Researcher: The target is an SH3b domain-containing protein from Novosphingobium.

Target sequence: MVGRMIKLISKQSLAVMLAGASVAPVQAASDPAFPSWRSLRDPVVNMRVGPGEDYAIRFVYHRQNLPIKVLRLYQGWYLVEDPDGARGWMNARFVNKTPTAILRGKGAVEMHAGPAQGSALLWKLAPGNVGRVGPCQQGWCEFTLEARKGFVPQDRIWGPGAQ

Starting minibinder: MKFLFDPPYKEDPDEPTTGLGDMSDEEFKKFVEKQIKRVIEGVKMSEEEKKEAKKEAMEYFKKVREDERKNKDYYEKLRKR

Co-folded model of the target and the binder:
């Protein structure tokens, strides 16, 4: 039993290592930290078609703290996905780790005092609002929009805790 | 019930929505009207709530427009980064 296992592992290990060593990039493909949630640090951030300042600008973002999903890192540039699913490259220096979410879906987003529909309704918020997001429990996430704090439905956010 | 106006977060650099500071007053008014419609779409609002949402949107975008005009060099540098 042991000898047959060792021989099978040796054959598979040799083929995988040679292929992996010759083609696999060292950076993003092997980093378990991606995908990850980040947010825009600056009030204006460019998304480019490639990882560098000499690549064309695809979109100009005008929302500090907008949540983004980081998919890859290459030489100081993040490959990101925005709330609409658009992808491109942003200089990592304009991205931070602040946990934020954007409110999504049709109609007002209800903010309640606790993580339950039966808790007191505090505010109705327009979709498209961006705020800090905290822990989710029982299908509700802590959410802070300026001075307003409460719980919003987990299925109405895009950002950390989104399902 | 409180609605906070929230502007669109991105623009195509080839579309004529770049820089509120560079818009004519007519273009600016049309832009703000579009953003107000987005806020009230699909939500039942009283006339007082609509009035407040319009006020919030106008105040916000006026501040952004003025800031862009005062800090044009700063925002131009940001767009090149």
């Amino acid at each position: 039993m042991v000898g047959r296992m060792i021989k099978l592992i040796s054959k598979q290990s040799l083929a995988v290592m040679l292929a992996g060593a010759s083609v696999a990039p060292v950076q993003a493909a092997s980093d378990p930290a991606f995908p990850s949630w980040r947010s825009l640090r600056d009030p204006v951030v460019n998304m480019r078609v490639g990882p560098g300042e000499d690549y064309a600008i695809r979109f100009v973002y005008h929302r500090q703290n907008l949540p983004i999903k980081v998919l890859r890192l290459y030489q100081g540039w993040y490959l990101v996905e925005d709330p609409d699913g658009a992808r491109g490259w942003m200089n990592a220096r304009f991205v931070n780790k602040t946990p934020t979410a954007i409110l999504r879906g049709k109609g007002a987003v209800e903010m309640h005092a606790g993580p339950a529909q039966g808790s007191a309704l505090l505010w109705k918020l327009a979709p498209g609002n961006v705020g800090r997001v905290g822990p989710c429990q029982q299908g509700w996430c802590e959410f802070t929009l300026e001075a307003r704090k409460g719980f919003v439905p987990q299925d109405r956010i895009w950002g950390p805790g989104a399902q | 019930m409180k609605f906070l106006f929230d502007p669109p977060y991105k623009e195509d650099p080839d579309e004529p929505t770049t820089g509120l500071g560079d818009m004519s007053d007519e273009e600016f008014k049309k832009f703000v009207e579009k953003q107000i419609k987005r806020v009230i779409e699909g939500v039942k609002m009283s006339e007082e709530e609509k009035k407040e949402a319009k006020k919030e949107a106008m105040e916000y975008f006026k501040k952004v427009r003025e800031d862009e005009r005062k800090n044009k060099d700063y925002y131009e540098k940001l767009r090149k980064r």

Modeller: Every structure and change in binding discussed here is a computed prediction, not a measurement.

Researcher: Characterise the binding outcome of K2W with R79Y.

Modeller: Predicted binding is impaired, so the starting design remains the reference. There, binder Lys2 lies against target Trp123, while binder Arg79, in the second helix, hydrogen-bonds to target His62 and, through its backbone, Asn46. The variant has no reliable pose, and neither edit can be blamed alone.

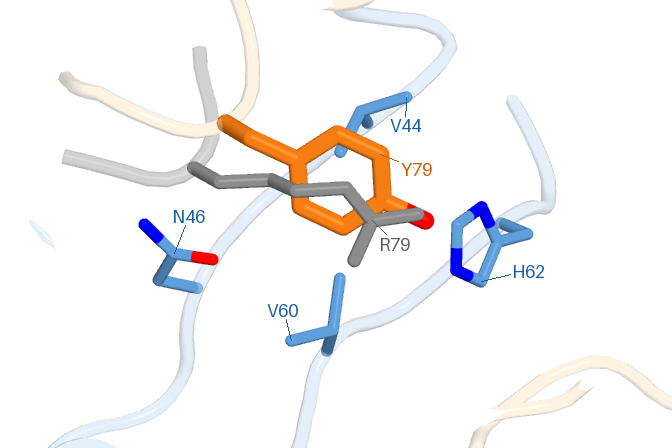
R79Y near target Val44, Asn46, Val60 and His62, with the old side chain gray, the new one orange and target residues blue. The close-ups each come from a single predicted structure, whose polar contacts are dashed; the text goes by what most predictions agree on, which may be fewer bonds.

Researcher: Would you expect F3M with E11I to help the binder engage?

Modeller: No, they should hinder engagement. Both are loop positions: binder Phe3 grazes the target around Ala108 and Lys124, and binder Glu11 hydrogen-bonds to target His62 and the Val60 backbone. The variant cannot be placed confidently, leaving the cause open.

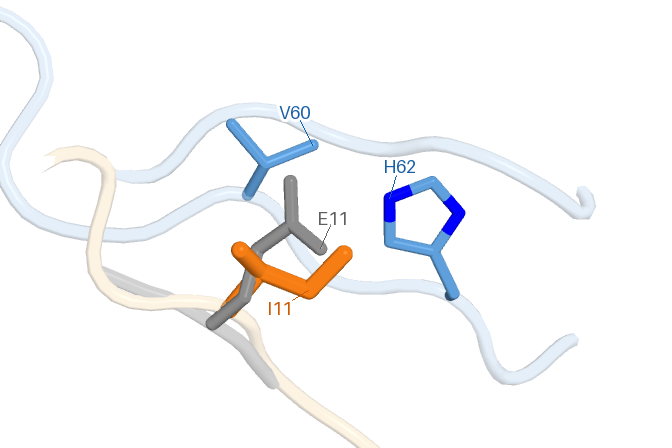
E11I beside target Val60 and His62.

Researcher: Is the E11Y variant going to bind worse?

Modeller: No, it is predicted to bind about equally, and the reference stands. Tyrosine keeps the backbone bond to target Val60 and rests against His62 instead of hydrogen-bonding to it. The pose shifts, trading contacts elsewhere. This suggests that the backbone pairing matters more here than the glutamate's charge.

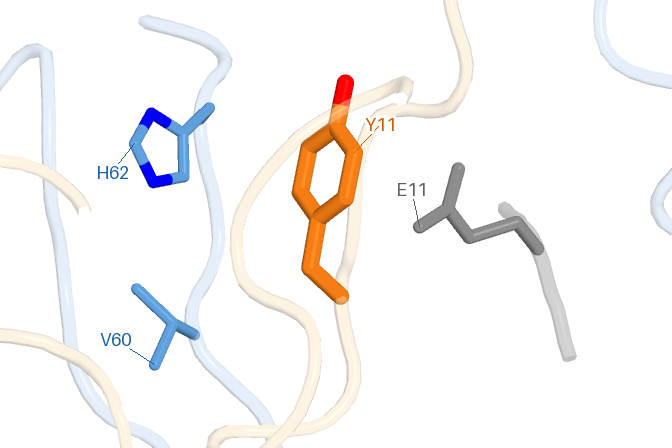
E11Y with target Val60 and His62, the old binder overlaid on the new pose.

Researcher: Do L78N and R81F reduce the binder's hold?

Modeller: Yes, the predicted hold is reduced. In the reference, binder Leu78 sits against target Val44, and the binder's terminal Arg81 forms a salt bridge with target Asp42 and touches Phe94. Losing a nonpolar contact or a charge pair could matter, but there is no dependable pose to judge from.

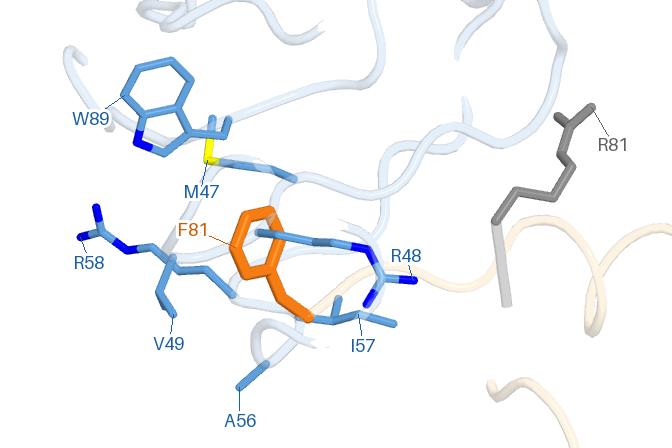
R81F overlaid on the earlier pose, near target Arg48, Ile57, Arg58 and Trp89.

Researcher: Does F5T favour binding or disfavour it?

Modeller: The prediction disfavours it. Binder Phe5, in a loop, only brushes target Asn129, and the variant's placement is uncertain, so contacts do not explain the loss. The ring may help shape the binder's own loop.

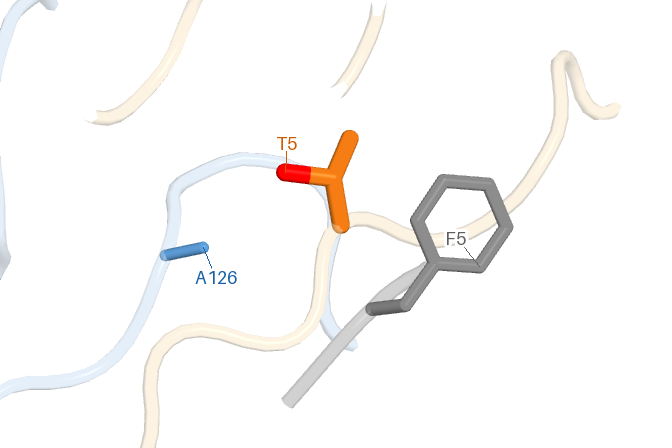
F5T beside target Ala126.

Researcher: Would the binder bind better or worse after K2W with R81Y?

Modeller: Worse, as modelled, with no trustworthy pose. The edits replace the lysine beside target Trp123 and the arginine paired with target Asp42. Tyrosine cannot form that salt bridge, but K2W also appears in an earlier losing variant, so either could be responsible.

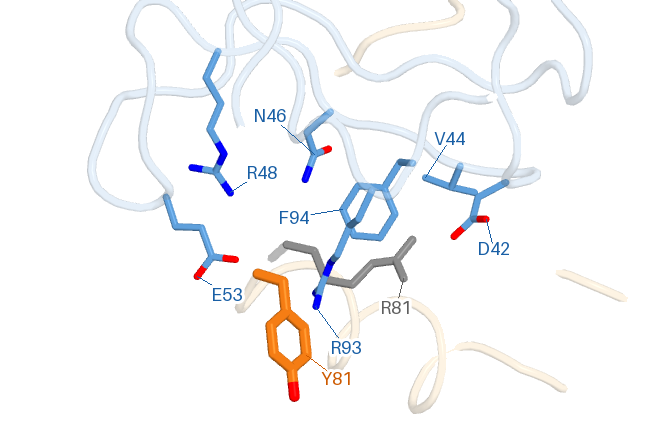
R81Y overlaid on the earlier pose, near target Asp42, Val44, Asn46 and Phe94.

Researcher: What is the binding outcome of F3D?

Modeller: Impaired binding is predicted. Binder Phe3 lightly touches target Ala108, Lys124, Leu125 and Ala126. The new contacts are uncertain, but aspartate plausibly suits this largely nonpolar patch poorly, despite the nearby lysine.

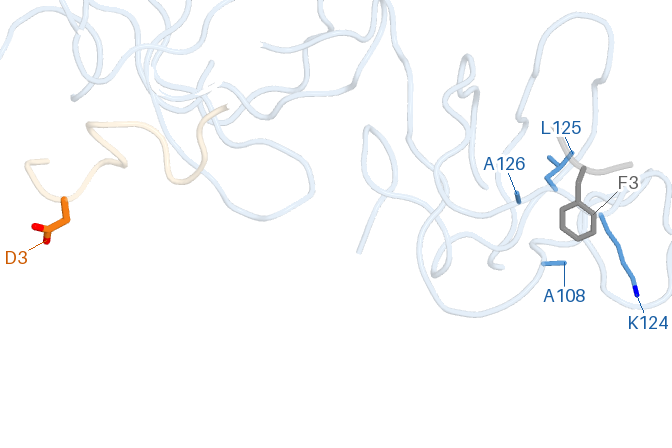
F3D overlaid on the earlier pose, with target Ala108, Lys124, Leu125 and Ala126.

Researcher: Should M1D with R79N help engagement?

Modeller: No, they are expected to hinder it. Binder Met1 has no lasting target contact, whereas binder Arg79 bonds to target His62, which a shorter asparagine might not reach. With paired edits and no reliable pose, that remains a guess.

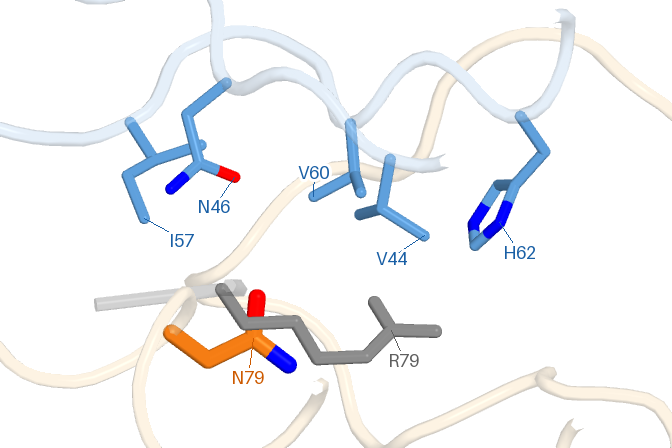
R79N overlaid on the earlier pose, near target Asn46, Val60 and His62.

Researcher: Will the L4V variant bind worse?

Modeller: No, it is predicted to bind far better, and becomes the reference. Binder Leu4, in the N-terminal loop, touches target Leu145 and Arg148 and bonds through its backbone to Asn129. Valine keeps these, nestles against target Trp123 and Leu125, and pairs its backbone with those of Lys124 and Ala126. Elsewhere, binder Arg38 and Glu41 gain backbone bonds to target Gly107, as binder Val39 does to target Ala108, though binder Tyr9 loses its bond to the target's Asp84 backbone. Smaller and beta-branched, valine favours an extended chain, which probably lets the loop settle along the target's strand.

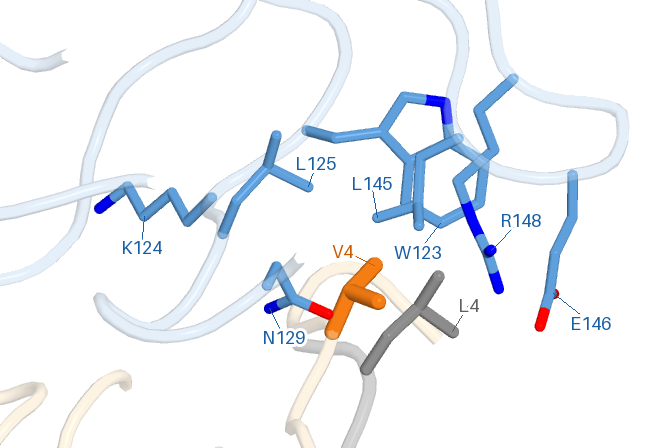
L4V among target Trp123, Lys124, Leu125, Asn129, Leu145 and Arg148.

Researcher: Does D6A with R38E loosen the hold?

Modeller: No, the predicted hold becomes firmer, and both edits join the reference. In the binder's loop, Ala6 stays against target Gly128 and Asn129 but gives up the salt bridge to Arg63. In its first helix, Glu38 keeps the backbone bond to target Gly107 but loses arginine's bond to the Pro127 backbone. Binder Glu41 also loses its bond to target Gly107. These losses do not explain the gain.

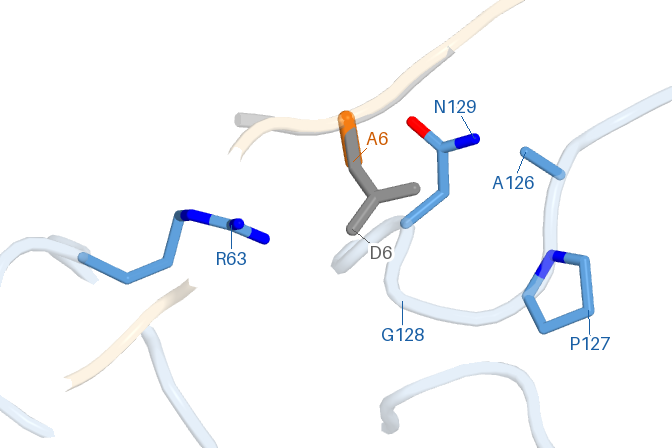
D6A near target Arg63, Gly128 and Asn129.

Researcher: Do G19M and Q35R favour binding or disfavour it?

Modeller: They favour it in the prediction, and both are carried forward. Binder Gly19, in a loop, makes no lasting contact, whereas methionine reaches target His62. Binder position 35, in the first helix, has no steady contact either way. Binder Phe3 also settles against target Ala108, while binder Val43 leaves target Gly107 and binder Glu49 loses a salt bridge to target Lys124. Methionine offers a plausible explanation, but its effect is not isolated.

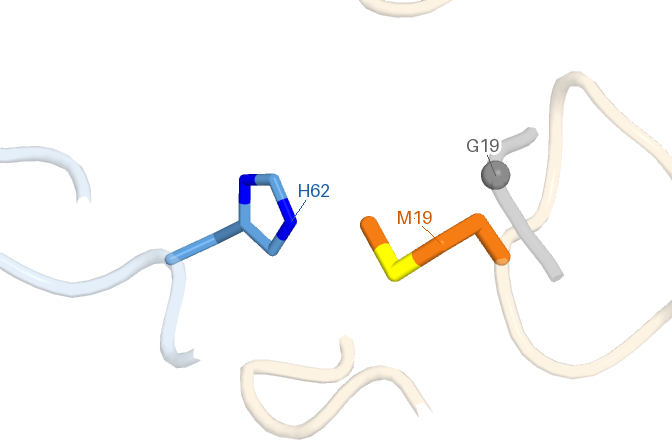
G19M beside target His62.

Researcher: Is binding better or worse after V39F with K72P?

Modeller: Neither, it should be similar, so the reference stays. At binder position 39, phenylalanine keeps valine's backbone bond to target Ala108 and contact with Ala126, adding packing against Ala108 and Lys124. Binder Phe3 loses its contact with target Ala108, perhaps offsetting that. Binder position 72, in the second helix, stays clear of the target, though proline could strain the helix.

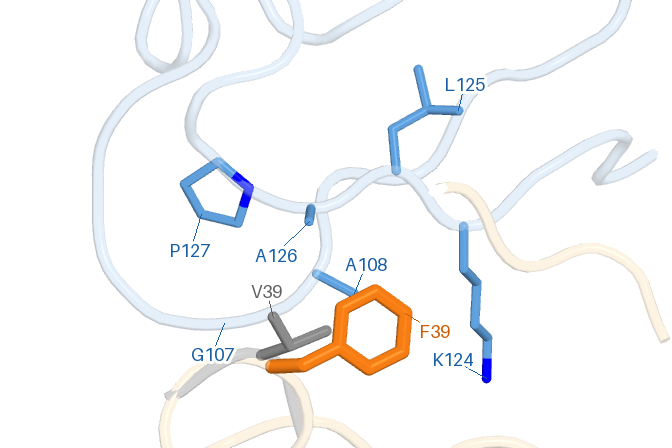
V39F among target Gly107, Ala108, Lys124 and Ala126.

Researcher: Characterise the outcome of V39S.

Modeller: Predicted binding is greatly impaired. Serine loses the backbone bond to target Ala108 and only skims Ala126, while binder Met19 comes away from target His62. Since valine and phenylalanine are both accommodated, nonpolar bulk here probably holds the backbone in bonding position.

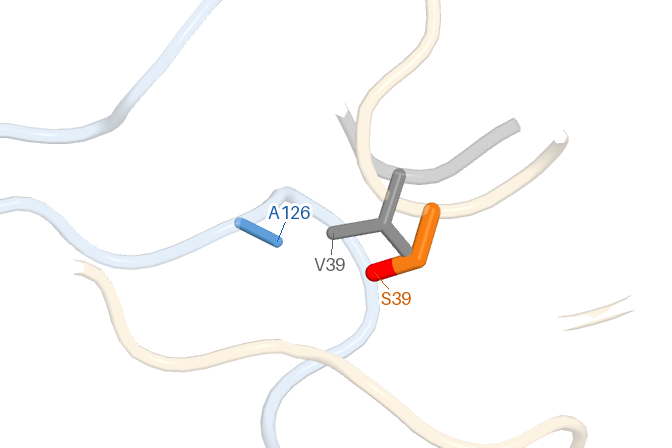
V39S with target Ala126, the old binder overlaid on the new pose.

Researcher: Would you expect Y75I with R81H to help?

Modeller: No, predicted engagement seems unaffected, and neither is kept. Binder Tyr75, in the second helix, rests on target Val44, which isoleucine hardly reaches. Binder His81 loses arginine's salt bridge to target Asp42 and bond to the Val44 backbone, and only brushes Phe94. Those contacts appear dispensable in this reference.

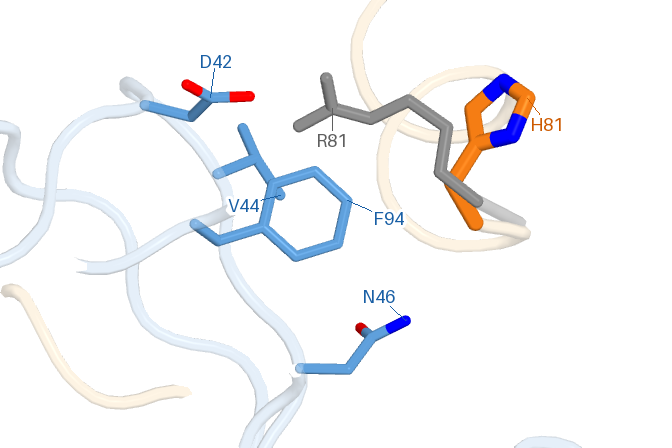
R81H near target Asp42, Val44, Asn46 and Phe94.

Researcher: Is the variant with F3H and E41L going to bind worse?

Modeller: Yes, far worse by prediction. In the reference's loops, Phe3 lies against target Ala108 and Lys124, and binder Glu41 against target Lys106. No convincing pose emerges. A more polar residue at position 3 may hurt, echoing F3D, but removing the negative charge near target Lys106 could too.

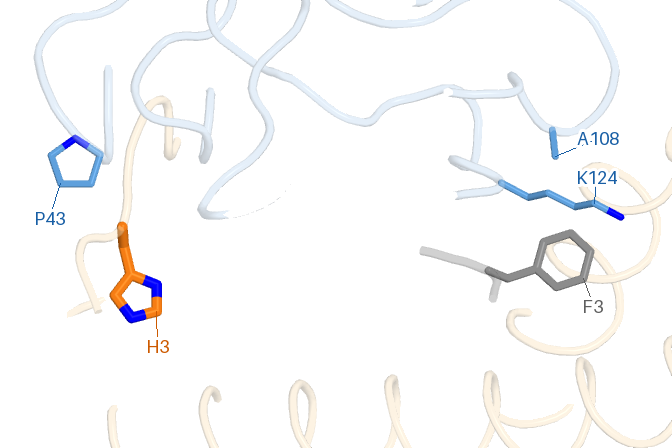
F3H overlaid on the earlier pose, with target Pro43, Ala108 and Lys124.

Researcher: Does D12T reduce the hold on the target?

Modeller: Yes, the modelled hold is reduced. Binder Asp12, in a loop, forms a salt bridge with target Arg58 and touches Phe59. Neutral threonine retains only the Phe59 contact, so the lost charge pair is the likely cause.

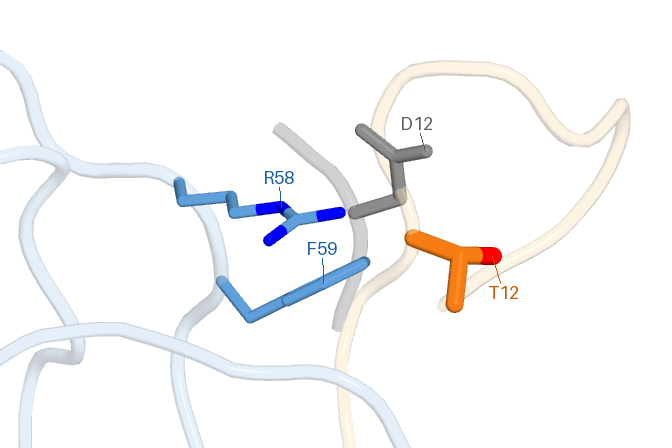
D12T beside target Arg58 and Phe59.

Researcher: Does V4S with F5V favour binding or disfavour it?

Modeller: It strongly disfavours predicted binding. Binder Ser4 hydrogen-bonds to target Asn129 but loses valine's packing against Trp123, Leu125 and Arg148 and its backbone pairing with Lys124 and Ala126. Binder Val5 lacks even phenylalanine's faint contacts. The pose shifts, and binder Val39 loses its bond to target Ala108. Serine probably anchors the loop poorly, although F5T shows that replacing Phe5 can also be costly.

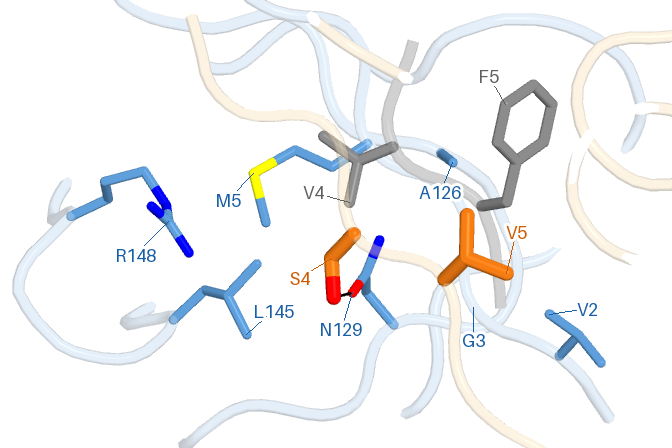
V4S and F5V near target Ala126, Asn129, Leu145 and Arg148.

Researcher: Would binding be better or worse after A6T with D14F?

Modeller: Neither, it is expected to be similar, and the reference stays. Binder Thr6 keeps alanine's contacts with target Gly128 and Asn129 and adds a hydrogen bond to Arg63, while binder Pro7 stops packing against that arginine, possibly an even trade. In the binder's loop, Asp14 has no steady contact, and Phe14 merely grazes target Ile57.

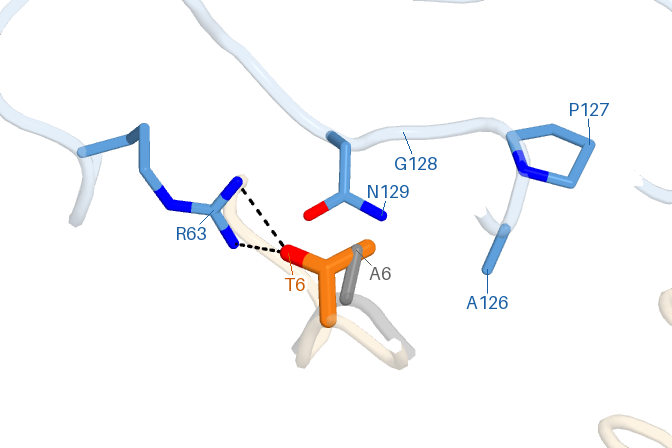
A6T near target Arg63, Gly128 and Asn129.

Researcher: Which design ranks best overall?

Modeller: The one carrying L4V, D6A, G19M, Q35R and R38E, predicted to bind far better than the start, with a confidently modelled interface.

Its sequence: MKFVFAPPYKEDPDEPTTMLGDMSDEEFKKFVEKRIKEVIEGVKMSEEEKKEAKKEAMEYFKKVREDERKNKDYYEKLRKR

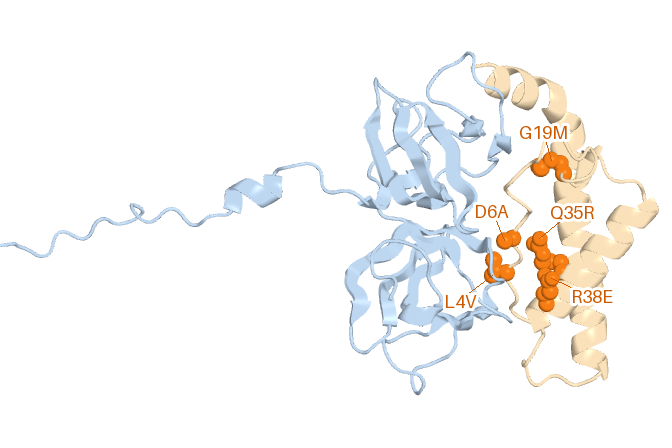
The whole final complex, with the target pale blue, the binder pale orange and side chains that differ from the start as orange spheres.

Researcher: What does this target want from a binder?

Modeller: The predictions favour backbone pairing supported by nonpolar side chains. At binder position 4, valine suits the target's Trp123 to Ala126 stretch much better than leucine, and the flanking phenylalanines are worth keeping. Binder position 39 needs a hydrophobic residue, valine or phenylalanine, beside target Ala108 and Ala126.

Binder residues 9 to 12 follow the target's Arg58 to Arg63 stretch. Binder Tyr9 and Glu11 pair backbones with target His62 and Val60 respectively, binder Lys10 meets target Asp82 and Asp84, and a negative charge at binder position 12 is favoured opposite target Arg58. Binder Tyr9 and Lys10 are never varied, so their importance is inferred from contacts. Binder Ala6 with Glu38, and Met19 with Arg35, are supported only as pairs, while positions 75 and 81 tolerate some change in the best design.

The predictions argue against small polar residues at binder positions 5 and 39, and probably 4, against aspartate at 3, and against removing the charge at 12. They also suggest that extra contacts alone need not make a better binder.